Changing a nanobody against HapK

The target is the REDY-like protein HapK from Burkholderiales: MKKYLTIAMTNAAEGREADYNDWYENQHVFDVLAIPGVKSAQRFRMSDQSRQQLGYRYMALYEIETADITDIHKAIAQRAGTAAMPRSDAVGTDRMFLDYEVISPRITAEEAEAKRPKS

The starting nanobody, numbered sequentially rather than by an antibody scheme: DVQLVESGGGLVQAGGSLGLSCAASGTVNFYVTMGWYRQAPGKQREMVATSLSKDRLDYADSAKGRFTISRDNAKNTVYLQMNSLKPEDTAVYYCNYRLLDWFDPPEDYWGQGTQVTVSS

All structures and binding effects here are computed, not measured, and may be mistaken.

What do Y31L and R56N do to the starting design, the first incumbent? Binder Y31, in CDR1, lies against target H73, F97 and D99 and hydrogen-bonds to D99. Binder R56, in CDR2, forms salt bridges with target D68 and D71 and hydrogen-bonds to T70, near the like-charged K74. Predicted binding is far weaker, and the pair is dropped. No reliable complex emerges, perhaps because leucine cannot supply the hydrogen bond, nor asparagine the charge.

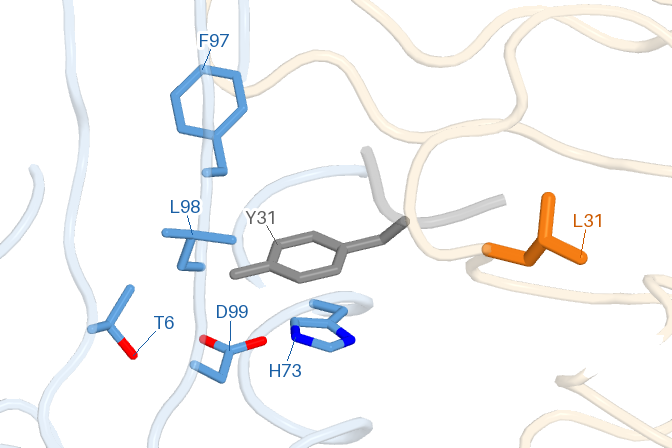
Y31L near target H73, F97 and D99, with the old side chain gray, the new one orange and target residues blue. Throughout, dashed lines are the polar contacts of just the one model drawn; the text follows the consensus of the predictions, so the two can differ.

How does Y31A fare with L100E? Besides the tyrosine, this replaces a CDR3 leucine resting on target helix residues H73, I76 and A77. The variant is predicted to be severely damaging and is discarded. Its placement is uncertain, but losing a ring and putting a charge on a largely nonpolar patch could both be costly.

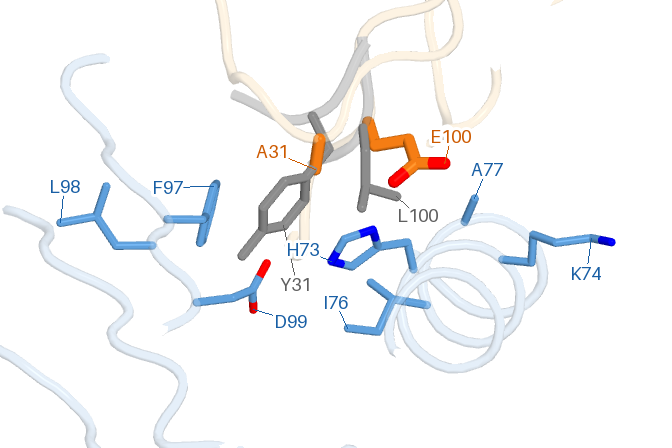
Y31A and L100E beside target H73, I76, A77, F97 and D99.

What about F30K and L52I? Binder F30, in CDR1, contacts target R95 and F97, while L52, in CDR2, leans on target K74. The pair is predicted to be neutral, so the incumbent stays. The lysine only grazes F97, and the isoleucine touches T70 as well as K74. A ring at binder position 30 seems dispensable, unless the two effects cancel.

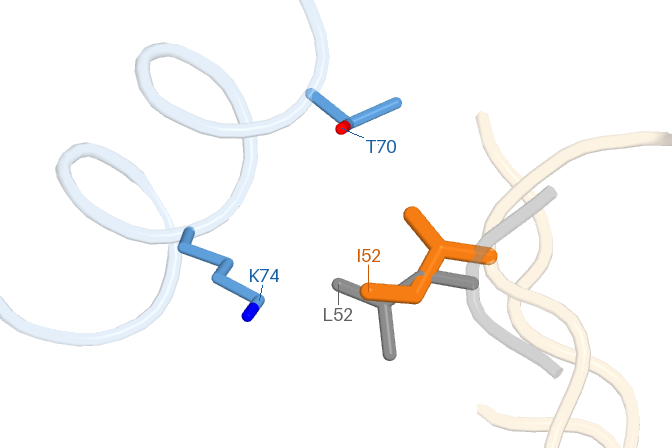
L52I with target T70 and K74.

What happens with F30L and P105L? The binder again gives up its ring on target R95 and F97, along with a CDR3 proline lying against target A80 and G81. The modelled interaction gets much weaker, with no dependable docking, and neither change is kept. Since position 30 accepted lysine, suspicion falls on losing the proline, which may hold the loop in shape.

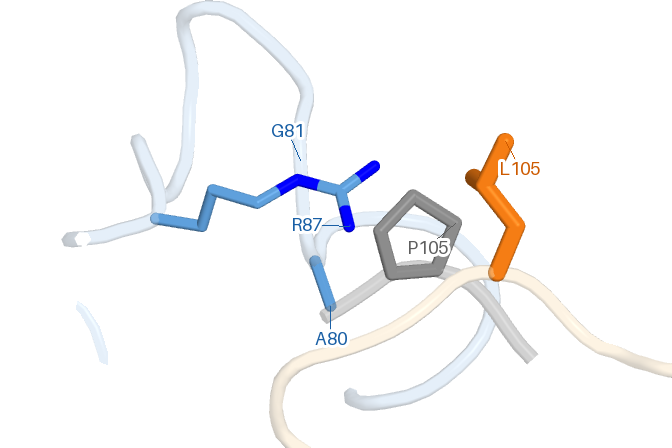
P105L near target A80, G81 and R87.

How do V28I and L100I compare? Binder V28, in CDR1, has no lasting contact with the target, and L100 sits on target H73, I76 and A77. Together they are predicted to stabilize the complex, and this variant becomes the incumbent. I28 stays clear and I100 keeps the same partners. Binder N29 now touches target M96 and makes a backbone hydrogen bond with F97, while F30 leaves R95. A shift in CDR1 may explain the gain, though either change could cause it.

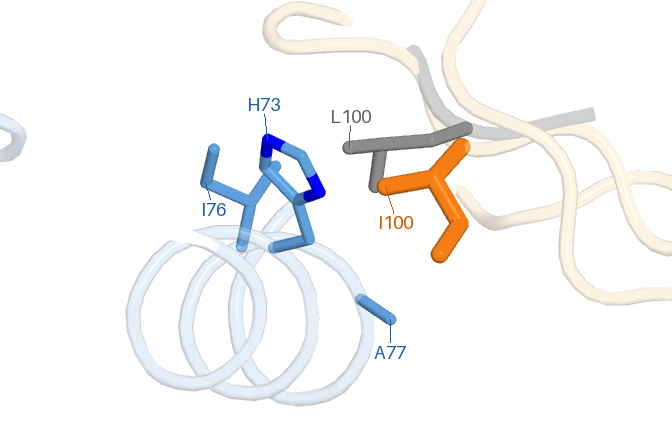
L100I against target H73, I76 and A77.

What follows from L52E and D104G? In the incumbent, L52 touches target T70 and K74, and D104, in CDR3, forms salt bridges with target R87 and R95. The pair is predicted to be strongly deleterious and is set aside. E52 gains a salt bridge to K74, but G104 hardly reaches the arginines, and binder I100, D101 and W102 lose some packing. The new ion pair probably cannot make up for a loosened CDR3.

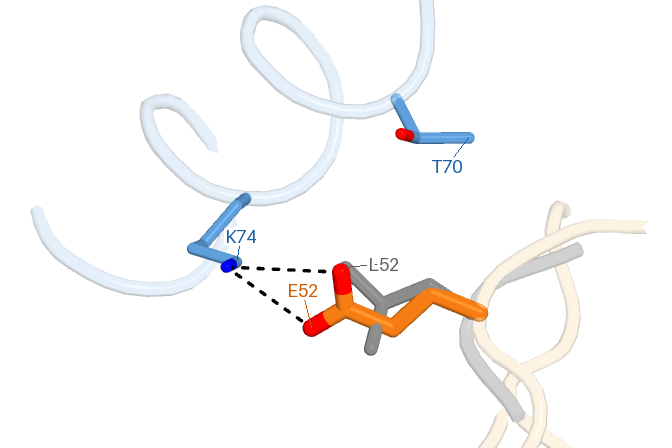
L52E with target T70 and K74.

What is the effect of R56N with I100V? The binder's arginine pairs with target D68 and D71 and bonds to T70, and its isoleucine covers target H73, I76 and A77. Predicted binding becomes much weaker, leaving the incumbent in place. N56 keeps the T70 hydrogen bond without the salt bridges, and the shorter V100 loses H73. Both losses may contribute.

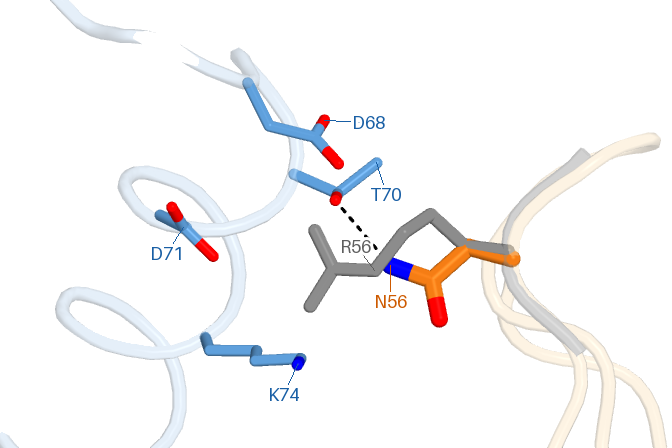
R56N among target D68, T70, D71 and K74.

How do R56F and W102F fare? Binder R56 engages the target's D68 and D71, while W102, in CDR3, fills a hydrophobic pocket lined by target T6, V32, I72, I76 and F97. These changes are predicted to destabilize the complex greatly and are rejected. F56 rests on T70 and K74, and F102 stays in the pocket, trading I72 for Y62. With the pocket still occupied, the missing salt bridges seem the likelier cause.

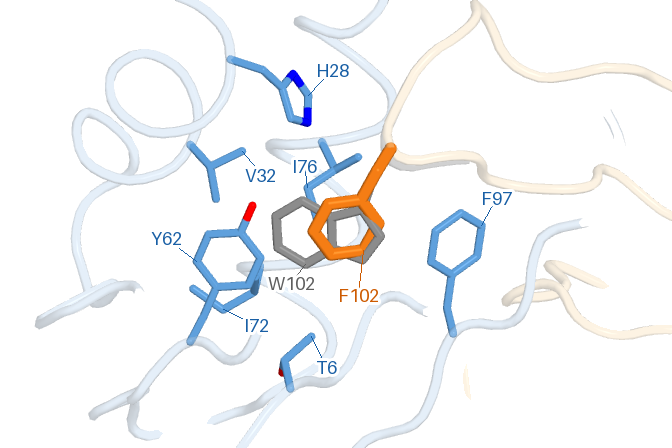
W102F among target T6, V32, Y62, I72, I76 and F97.

What if F30L is combined with W102L? Binder F30 touches target F97, and W102 occupies the pocket beside it. The modelled interaction gets stronger, making this the new incumbent. L30 still meets F97, and L102 contacts V32, I76 and F97 but not T6 or I72. The contacts do not explain the gain, though leucine may fit with less strain. The result also points to P105L as the earlier problem.

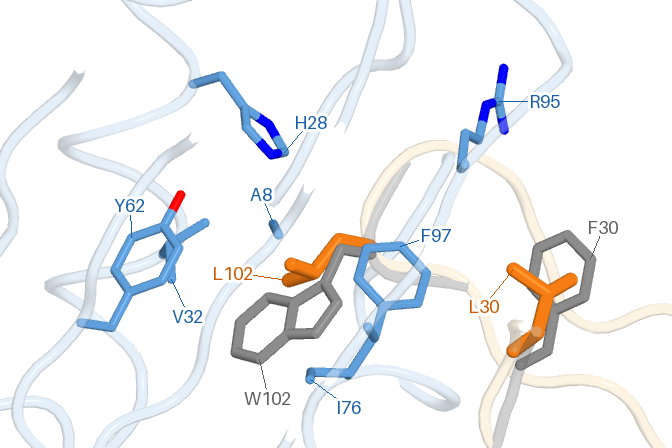
W102L and F30L with target V32, Y62, I76, R95 and F97.

Where do L30M and S53N lead? Binder L30 lies on target F97, and S53, in CDR2, just brushes target T70. The variant is predicted to be damaging and is not kept. M30 retains F97 and N53 settles against T70, so the contacts offer no clear reason for the decline.

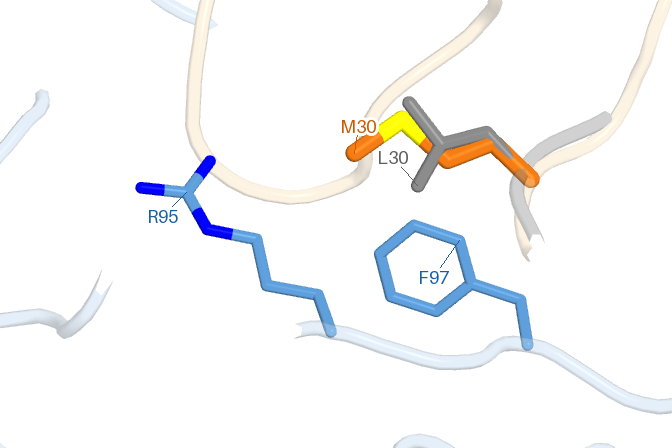
L30M near target R95 and F97.

What comes of L52S and I100V? Binder L52 spans target T70 and K74, and I100 spans target H73, I76 and A77. Predicted binding is weaker, so the incumbent holds. S52 loses K74, and V100 again loses H73. The smaller side chains probably cover less of this helix.

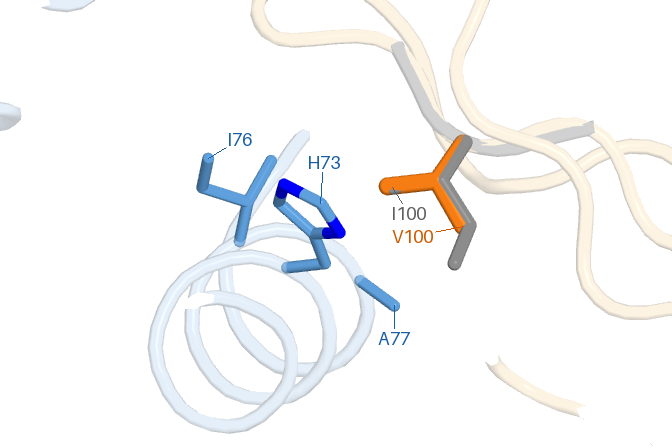
I100V beside target H73, I76 and A77.

And L52Y with I100L, at the same two binder positions on the target's helix from T70 to A77? This pair is predicted to be deleterious and is dropped. Y52 keeps T70 and K74, while L100 touches H73 and A77 but misses I76. Isoleucine may fit better here, although leucine did reach I76 in the starting design and the tyrosine could also be responsible.

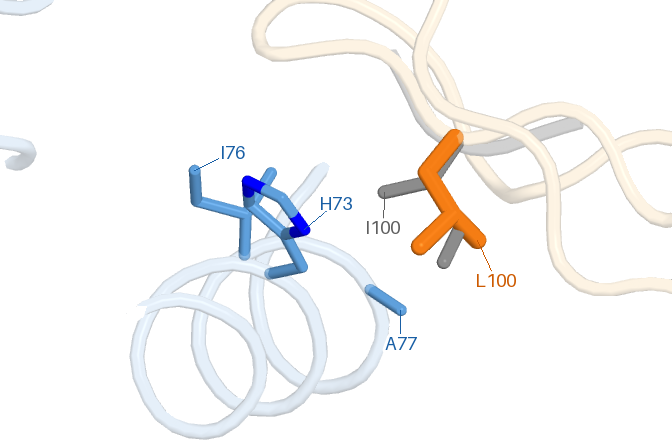
I100L beside target H73, I76 and A77.

What do Y31W and R98V bring? Binder Y31 contacts target H73 and F97 and hydrogen-bonds to D99, whereas R98, in CDR3, has no consistent partner on the target. The variant is predicted to be advantageous and takes over as incumbent. W31 keeps the tyrosine's contacts, adds T6 and I76, and also hydrogen-bonds to H73. Binder P105 regains a contact with target A80. The broader ring is a plausible cause, though V98, still out of contact, could help indirectly.

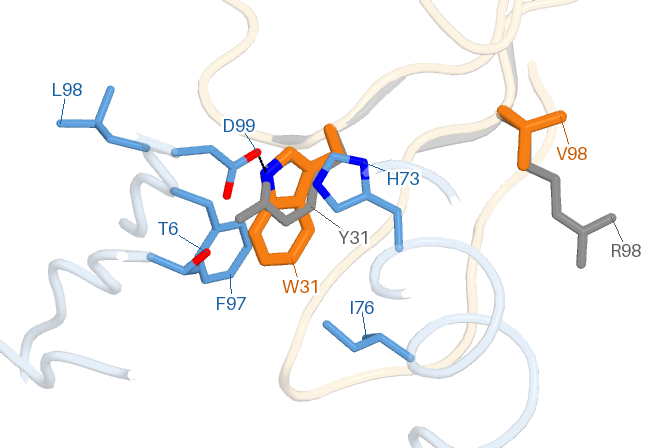
Y31W and R98V with target T6, H73, I76, F97 and D99.

How does N29V do alongside R56Y? Binder N29 hydrogen-bonds to the target's Y56, touches M96 and pairs with the backbone of F97, while binder R56 holds target D68, D71 and T70. The modelled interaction weakens, and both changes are discarded. V29 preserves the M96 and backbone contacts but loses the bond to target Y56, and the binder's new tyrosine merely rests on D68. Lost polar bonds at either site could account for this.

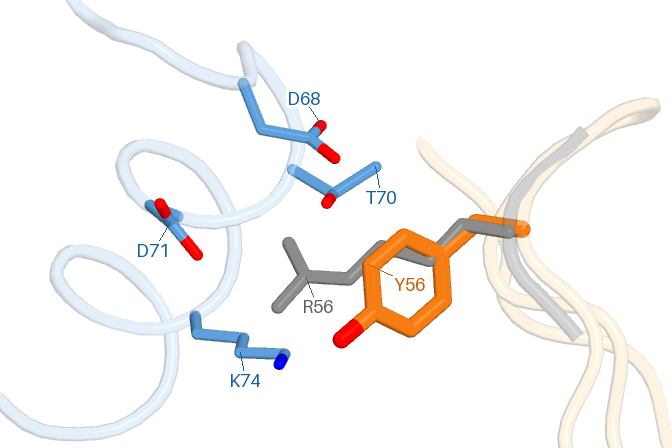
R56Y among target D68, T70, D71 and K74.

What about W31Y and L102F? Binder W31 reaches target T6, H73, I76, F97 and D99, and L102 now nestles against target V32, Y62, I76 and F97. The pair is predicted to destabilize the complex, so the incumbent remains. Y31 gives up T6, I76 and the H73 hydrogen bond, while F102 exchanges Y62 for T6. This supports a role for tryptophan at position 31 without isolating it.

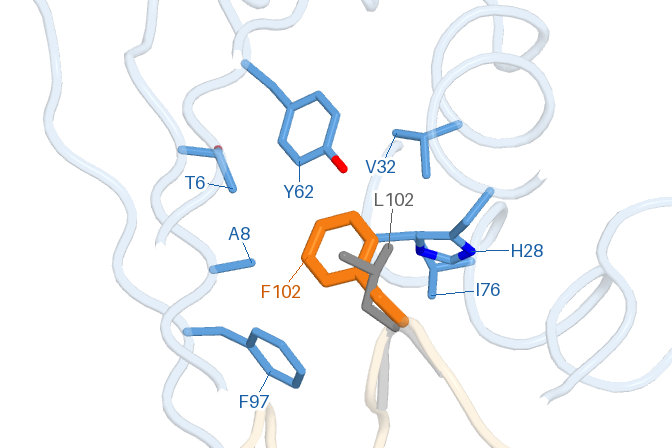
L102F among target T6, V32, Y62, I76 and F97.

What results from S53Y and D104H? Binder S53 skims target T70, and D104 pairs with target R87 and R95. Predicted binding is drastically weaker, with no trustworthy arrangement of the partners, and the variant is rejected. Histidine lacks the negative charge that suits those arginines, and tyrosine may crowd the helix.

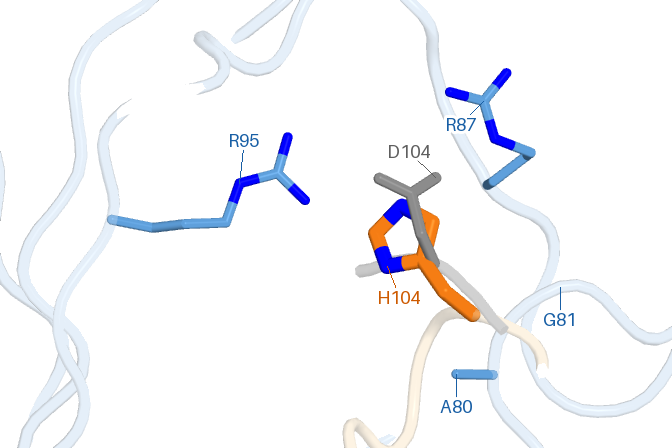
D104H, laid onto the incumbent's pose, near target R87 and R95.

How does S53Q fare with R56Y? These binder neighbours both meet target T70, the serine faintly, and the arginine also pairs with D68 and D71. The changes are predicted to be deleterious and go no further. Q53 reaches T70 and H73, and the new tyrosine lies on D68 and T70. Added packing apparently does not replace the salt bridges.

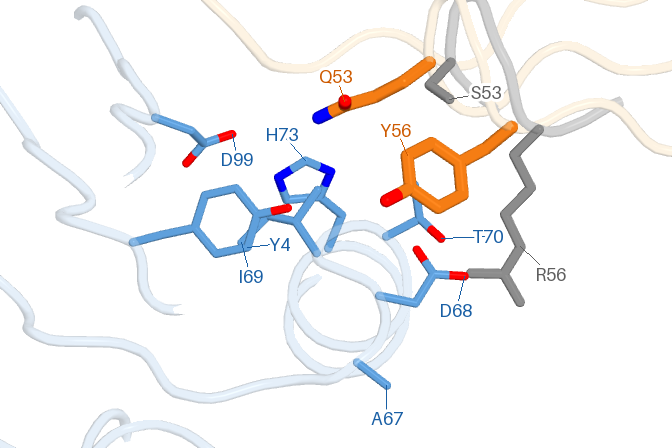
R56Y and S53Q with target D68, T70 and H73.

What do I100T and D101Q do? Binder I100 covers target H73, I76 and A77, while D101 touches target R95 and F97 and forms a salt bridge with R95. The modelled interaction gets far weaker, and the incumbent stands. No convincing complex forms, possibly because a hydrophobic contact turns polar just as a charge pair disappears.

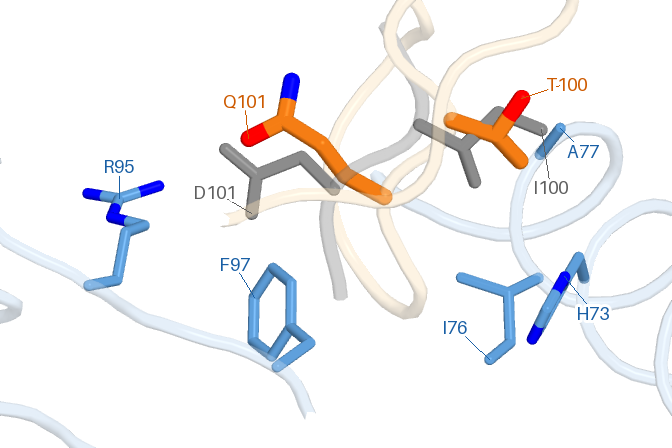
I100T and D101Q, laid onto the incumbent's pose, near target H73, I76, A77, R95 and F97.

What happens with S53L and P106M? Binder S53 sits at the edge of target T70, and P106, in CDR3, rests on target A77. The variant is predicted to be highly damaging and is dropped. Its position on the target is unresolved, but removing the proline may loosen CDR3, and leucine may be too bulky at position 53.

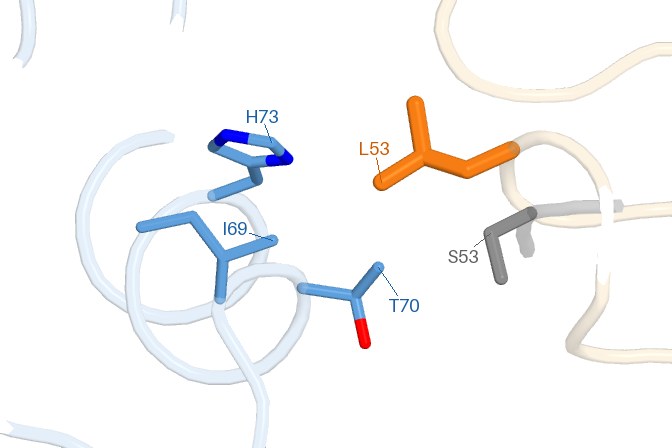
S53L near target I69, T70 and H73.

The best design carries V28I, F30L, Y31W, R98V, L100I and W102L, with a confidently modelled interface and far stronger predicted binding than the start: DVQLVESGGGLVQAGGSLGLSCAASGTINLWVTMGWYRQAPGKQREMVATSLSKDRLDYADSAKGRFTISRDNAKNTVYLQMNSLKPEDTAVYYCNYVLIDLFDPPEDYWGQGTQVTVSS

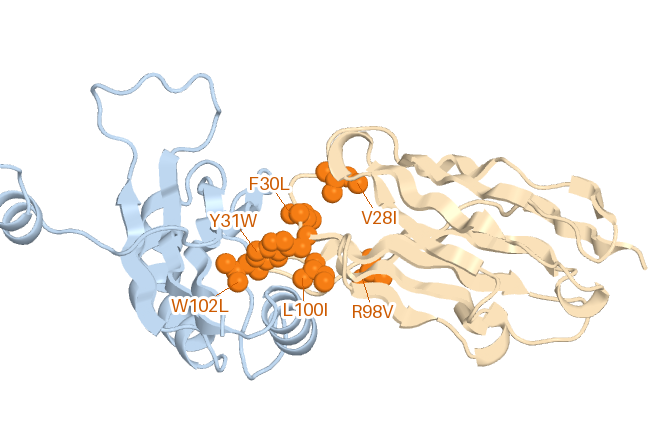
The final complex, with the target pale blue, the binder pale orange and side chains that differ from the start as orange spheres.

So what does HapK want from a binder? The predictions favor a hydrophobic centre, with binder W31 as a broad, hydrogen-bonding ring by target H73, F97 and D99, I100 on the helix, and L102 in the pocket by V32 and I76. Binder F103, never varied, lies among target T10, W23, Y24, H28, V91, R95 and F97. Around this centre they favor complementary charges, with binder R56 facing target D68 and D71, D101 facing R95, and D104 facing R87 and R95. They also favor keeping binder N29 for its hydrogen bonds, a medium aliphatic residue at 52, a small one at 53, and the prolines at 105 and 106. Position 30 appears more forgiving.

Changes came in pairs, so individual blame is uncertain, but the predictions advise against neutralizing those charges, removing the ring at 31, making 100 smaller or polar, enlarging 53, or replacing either proline.